Q: The target is UPF0102 protein C4566_03150, from the Parcubacteria group: MSKKYYQQNLGRYGEELAKKYYESLGYQVIRQNYRTRYGELDLVVQKGQEILVVEVKTRQGKKFGYGEEIVNQEKLNHIIQTYQILALELKLGTYYEIEICVIELDCSKKSIKRFLV

The starting design is a 65-residue minibinder: QEERSAEEYVFEMEIFVEVFEDKMNEEDLKELKAIIEKAKGTTDIDEVLEYAGQLFAILDKYLNQ

A model of the two together, with the target as the first chain:
Amino acid sequence: MSKKYYQQNLGRYGEELAKKYYESLGYQVIRQNYRTRYGELDLVVQKGQEILVVEVKTRQGKKFGYGEEIVNQEKLNHIIQTYQILALELKLGTYYEIEICVIELDCSKKSIKRFLV
Amino acid sequence: QEERSAEEYVFEMEIFVEVFEDKMNEEDLKELKAIIEKAKGTTDIDEVLEYAGQLFAILDKYLNQ
């Protein structure tokens, strides 16, 4: 397989790692890969009244890239619009936060970092 | 930026198997471990990527479960 195809799979399995991570913190997964015409939500999780909309980023190598945690304005608007549709469908509360979950795979370790938007 | 080694790919393949290990039937787990052992036997990136393809073909049945 090509390195490009490998990279596509890295993202898919990184999302499953993120799912397991949030479940280990006591969150329930409400939706995964939820799509509308406005965009896609990678992961939506809930614990009590707390709702997180999570964008998952998976990284390889030794570069320390906090700059890749940035969600540009267009992506942020798409997340907001997409969540509004989901919230209406499921009658979810109005309080939620957007979070970036960065999974780093570097040699013999994995690390997970969370960044509130 | 430095090219990734065969060992780095194998490490990631091990992580991907770990993600689904608790849900996986024994036959698939055995086969995935065998694929990883073969991947460890080479330093050729193209060979390791072929083993990764075999691994993903099995793991895909557990994705979104």

Where do they meet?

A: The binder's first and third helices cover a target helix bearing Y6, L10, Y13 and E16. The binder also reaches target Q60 and the stretch from L105 to K110. All structures and binding effects here are predicted by a model, not measured.

Q: What do E7P and E8A do together?

A: In the binder's first helix, E7 has no stable partner and E8 grazes target C107. The mutant is predicted to improve binding and becomes the working design. A8 rests against C107 and binder F16 gains target L105, though binder E18 loses its salt bridge to target K110. Proline may suit the helix's start, and alanine the nonpolar cysteine, but their effects cannot be separated.

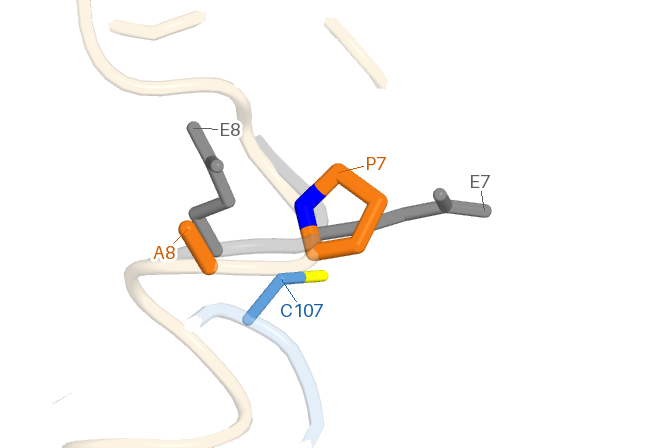
E7P and E8A near target C107, with old side chains gray, new ones orange and target residues blue. The close-ups each come from a single predicted structure, whose polar contacts are dashed; the text counts only contacts that most of the models share.

Q: What about R4L?

A: Binder R4, in a loop, lies against target Q60. The mutant ranks about the same, so R4 stays. Leucine also meets Q60, suggesting that this packing needs no charge.

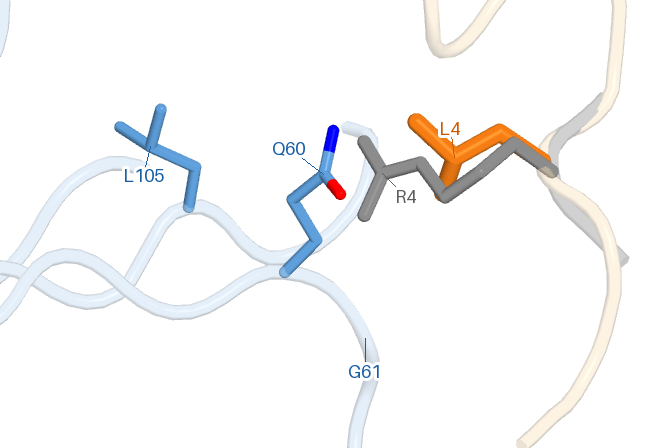
R4L beside target Q60, G61 and L105.

Q: And I15V with F20M?

A: In the first helix, I15 touches target L17, and F20 touches target Y13 and E16. The calculation favors the pair, and both are kept. V15 now meets target L105, M20 retains phenylalanine's partners, and binder K23 gains a salt bridge to E16. Slimmer side chains may let the helix settle more comfortably.

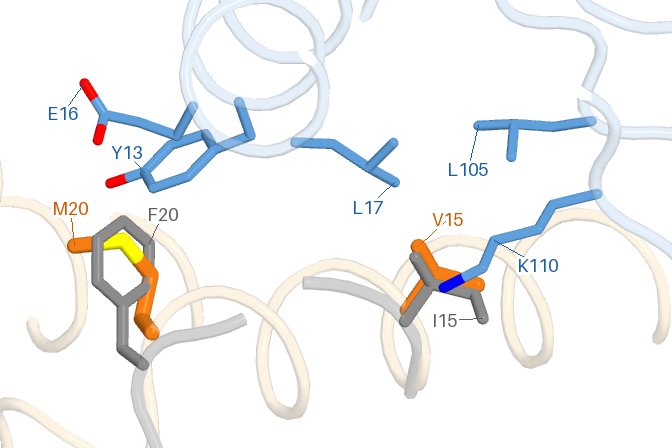
I15V and F20M among target Y13, E16, L17 and L105.

Q: How do A52I and G53W fare?

A: In the third helix, A52 sits against target Y6 and G53 brushes target M1. The predicted loss is large, and neither is kept. I52 reaches target M1 and Y6, and W53 target M1 and Y5, but binder L49 loses Y6 and binder D60 loses a backbone hydrogen bond with target Y13. The bulk may displace this helix despite adding contacts.

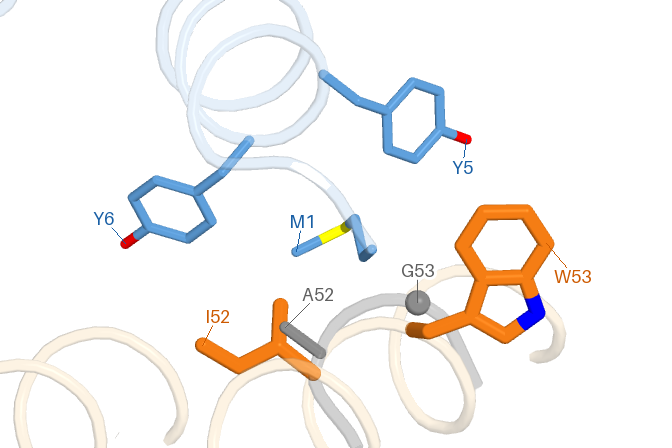
A52I and G53W with target M1, Y5 and Y6.

Q: What happens with R4Y, A8L and A52V?

A: Binder R4 hydrogen-bonds to target Q60, while A8 and A52 touch target C107 and Y6, respectively. This mutant is far less likely to bind, by the model, and is dropped. It cannot be placed reliably, so crowding at the former alanines is only a guess.

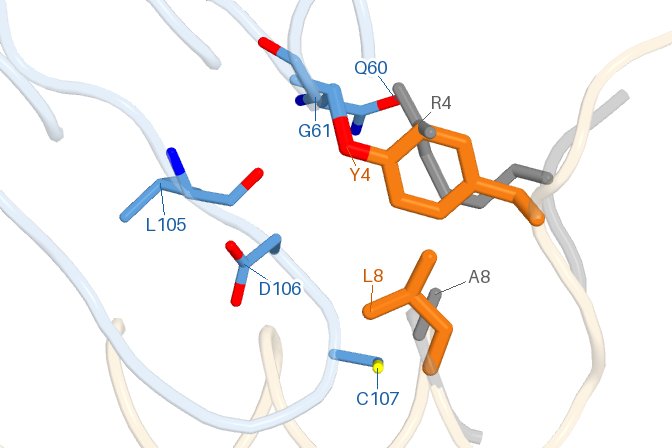
R4Y and A8L near target Q60, L105 and C107.

Q: And K23R alone?

A: Binder K23 forms a salt bridge with target E16, close to the positive target K19. The edit is a predicted gain and joins the working design. R23 has the same neighbors, while binder E12 loses its hydrogen bond to target Q60. Arginine's broader charged group may pair better with E16, but the contacts do not explain the gain.

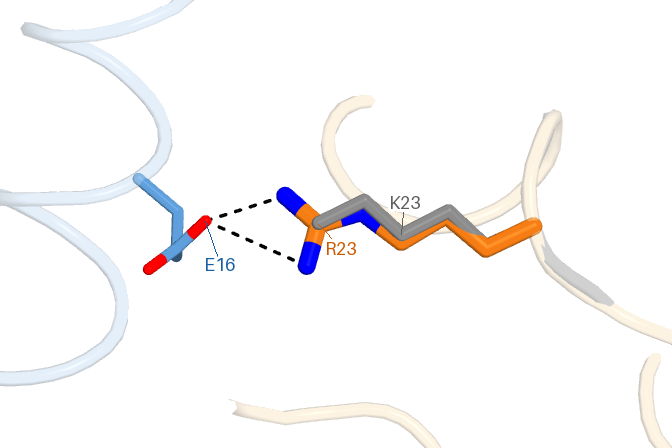
K23R beside target E16.

Q: What does N64G do?

A: Binder N64, in the closing loop, skims target E16, Q32 and N33. Predicted binding is essentially unchanged, and N64 remains. Glycine holds no lasting contact, so those light touches probably matter little.

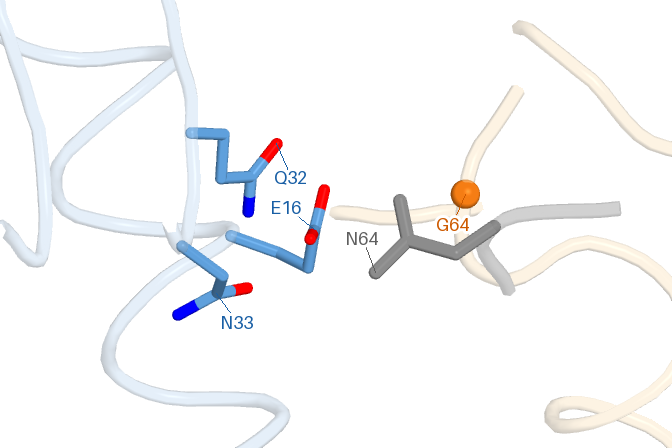
N64G with target E16, Q32 and N33.

Q: How about E2D, V10I and E12P?

A: Binder E2 and V10 have no regular partners, while E12 hydrogen-bonds to target Y6 and touches target L105. The mutant ranks better, and all three carry forward. P12 nestles against target L10 and L105, D2 grazes target K63, and I10 stays off the interface. Hydrogen bonds involving backbone now link binder R4 and A8 to target Q60, and binder Y9 to target Y6. Proline usually strains a helix, but its compact ring may suit this nonpolar patch; its own share is unknown.

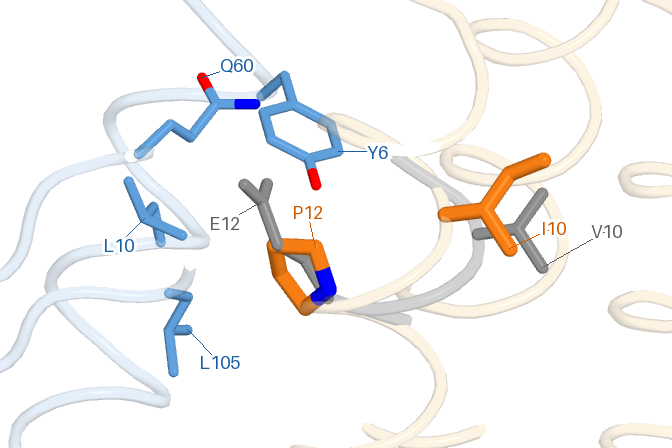
E12P and V10I with target Y6, L10, Q60 and L105.

Q: What comes of D2E and L63I?

A: Binder D2 lightly touches target K63, and binder L63 lies against target Y13 and E16. The calculation strongly disfavors the pair, so both are discarded. E2 leans on K63, I63 keeps only Y13, and binder F56 loses target M1. Since earlier working designs carry E2, isoleucine's branching near the backbone is the likelier cause, though unproven.

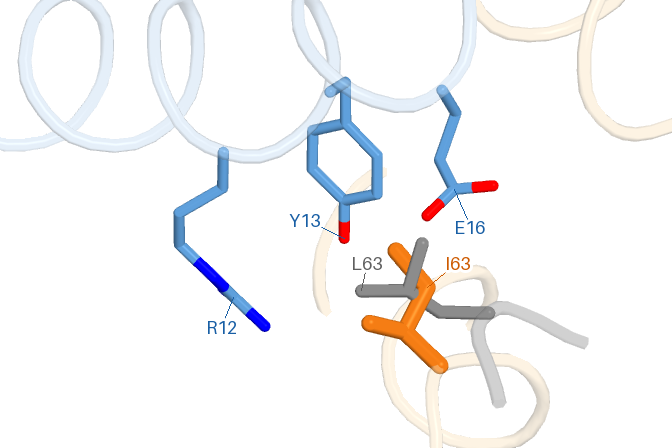
L63I beside target R12, Y13 and E16.

Q: And Q1W with D22E?

A: Binder Q1 just reaches target K63, and D22 makes a salt bridge with target K20. The mutant ranks far worse and is set aside. No trustworthy complex emerges to explain why; the bulky tryptophan or the longer acid could be responsible.

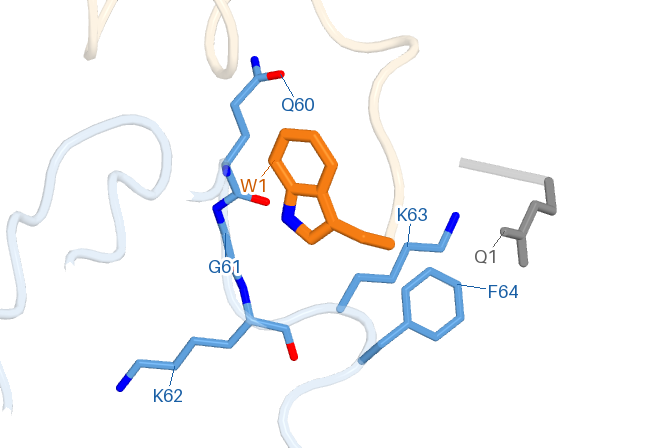
Q1W overlaid on the working design's pose, near target Q60, K63 and F64.

Q: What about D2E, V19I and L63V?

A: Binder D2 grazes target K63, and L63 meets target Y13 and E16. Binder V19 touches target E16 and L17, with a backbone hydrogen bond to target K20. These edits are predicted to impair binding severely, and none stays. The binder's placement becomes uncertain; perhaps positions 19 and 63 need a particular shape as well as nonpolar character.

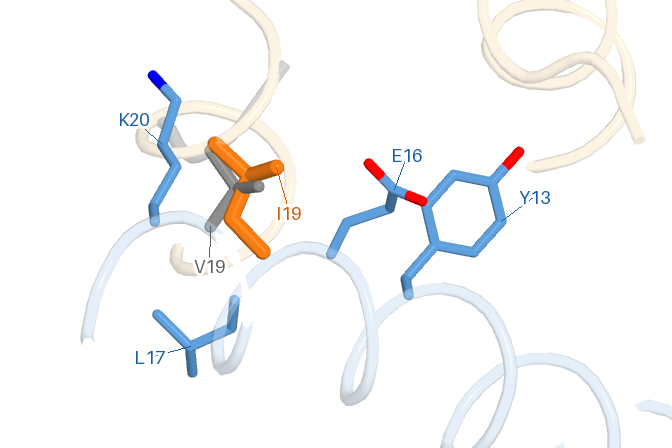
V19I overlaid on the working design's pose, among target Y13, E16, L17 and K20.

Q: How do P7L and F16R turn out?

A: Binder P7 rests on target C107, and F16 sits among target L10, Y13, G14 and L105. A large predicted loss leaves the working design unchanged. There is no dependable structure, but burying arginine's charge in that largely nonpolar pocket is a plausible cause.

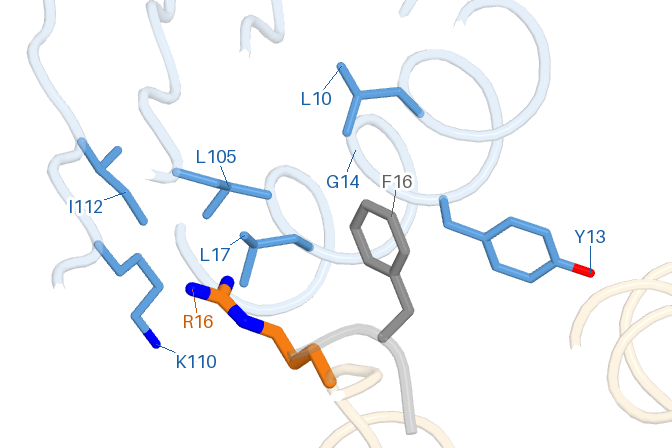
F16R overlaid on the working design's pose, among target L10, Y13, G14 and L105.

Q: And Y9F with V19S?

A: Binder Y9 lies against target Y6 and Q60, and V19 against target E16 and L17. By the model, the mutant is much less likely to bind, and it is dropped. Its contacts are unresolved. Serine gives up nonpolar surface and phenylalanine a hydroxyl, and either might matter.

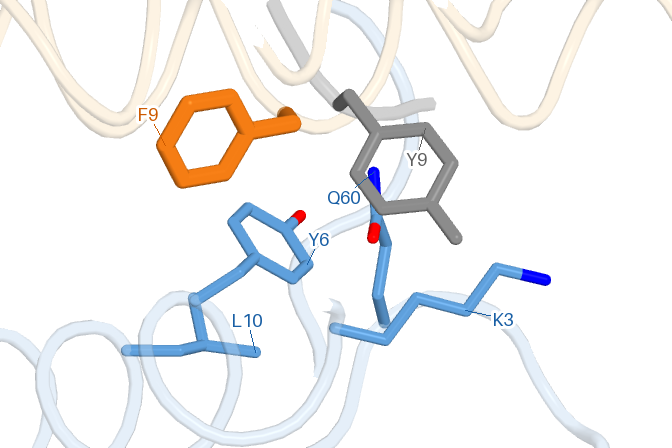
Y9F near target K3, Y6, L10 and Q60.

Q: What do P12L and M20L do?

A: Binder P12 contacts target L10 and L105, and M20 contacts target Y13 and E16. The pair ranks much worse and is not kept. L12 meets target Y6, Q60 and L105 but misses L10, while L20 misses E16. Binder V15 also loses L105, and binder F16 loses target G14. The branched leucines may shift how the first helix sits.

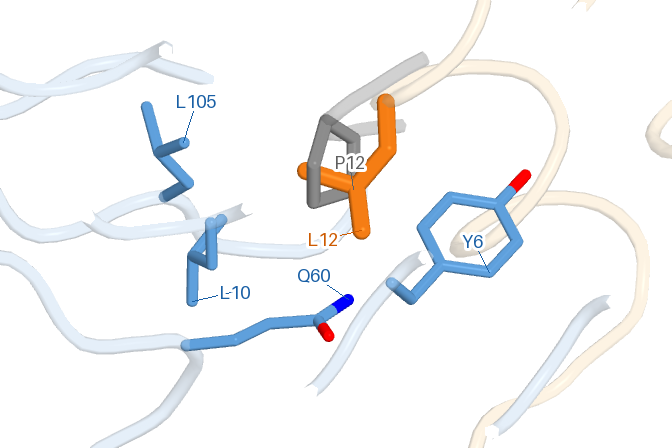
P12L with target Y6, L10, Q60 and L105.

Q: How about M13H, R23K and L63M?

A: Binder M13 brushes target Y6, R23 pairs with target E16, and L63 touches target Y13 and E16. The set is heavily disfavored by the calculation and is discarded. No reliable arrangement is found. Undoing K23R may contribute, but the other edits could too.

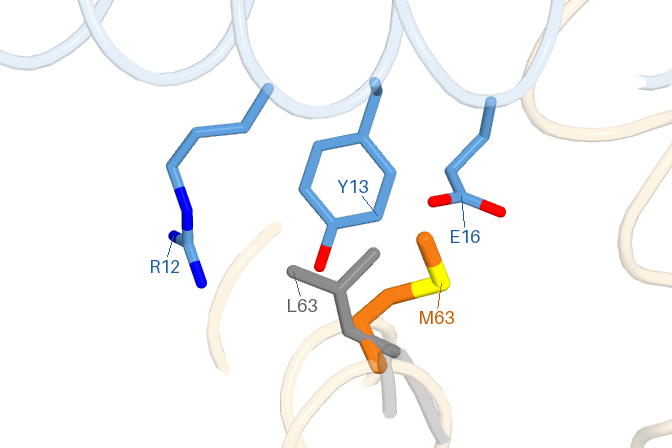
L63M overlaid on the working design's pose, beside target R12, Y13 and E16.

Q: And G53V?

A: Binder G53 makes only glancing contact with target M1. The edit brings a large predicted loss, so glycine stays. The model cannot settle on a complex. Together with the mutant containing G53W, this suggests that a bulky side chain here disturbs the third helix's fit.

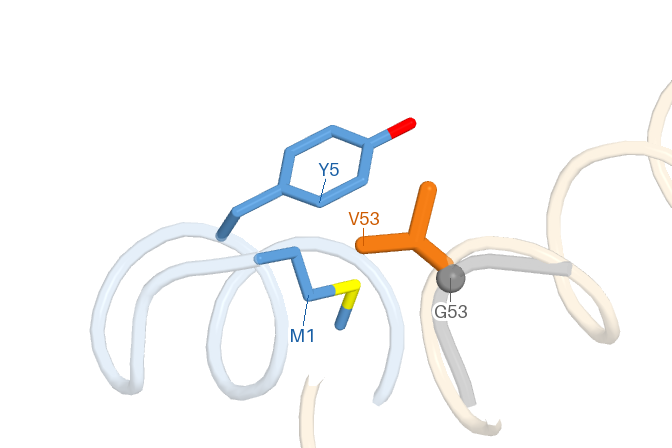
G53V overlaid on the working design's pose, near target M1 and Y5.

Q: Which design ranks best overall?

A: The one carrying E2D, E7P, E8A, V10I, E12P, I15V, F20M and K23R. It ranks far better than the start, with a confidently predicted interface: QDERSAPAYIFPMEVFVEVMEDRMNEEDLKELKAIIEKAKGTTDIDEVLEYAGQLFAILDKYLNQ

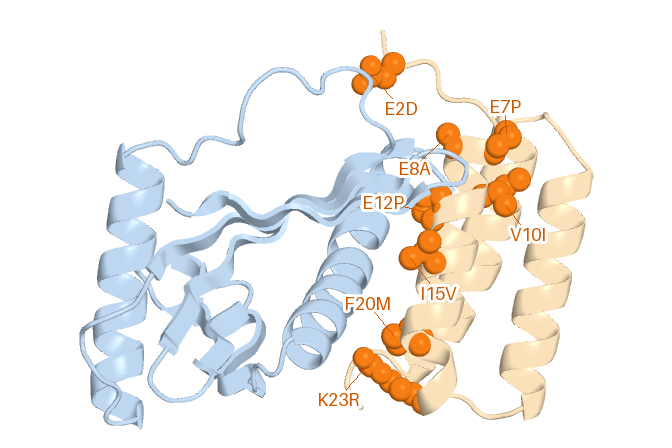
The final complex, with the target pale blue, the binder pale orange and side chains that differ from the start as orange spheres.

Q: What does this target want from a binder?

A: The predictions favor a nonpolar core: binder F16 among target L10, Y13 and L105; binder Y9, L49 and F56 on target Y6; and binder V19, M20 and L63 around target Y13, E16 and L17. At the rim, they favor complementary charges, with binder D22, R23 and D60 facing target K20, E16 and R12. Only arginine's advantage at 23 is isolated among these.

They also favor compact binder residues at 7, 8, 12 and 15, alanine at 52 and glycine at 53. They argue against bulk at 53 and, less certainly because those edits come in groups, against charge at 16 or reshaping 12, 19, 20 and 63.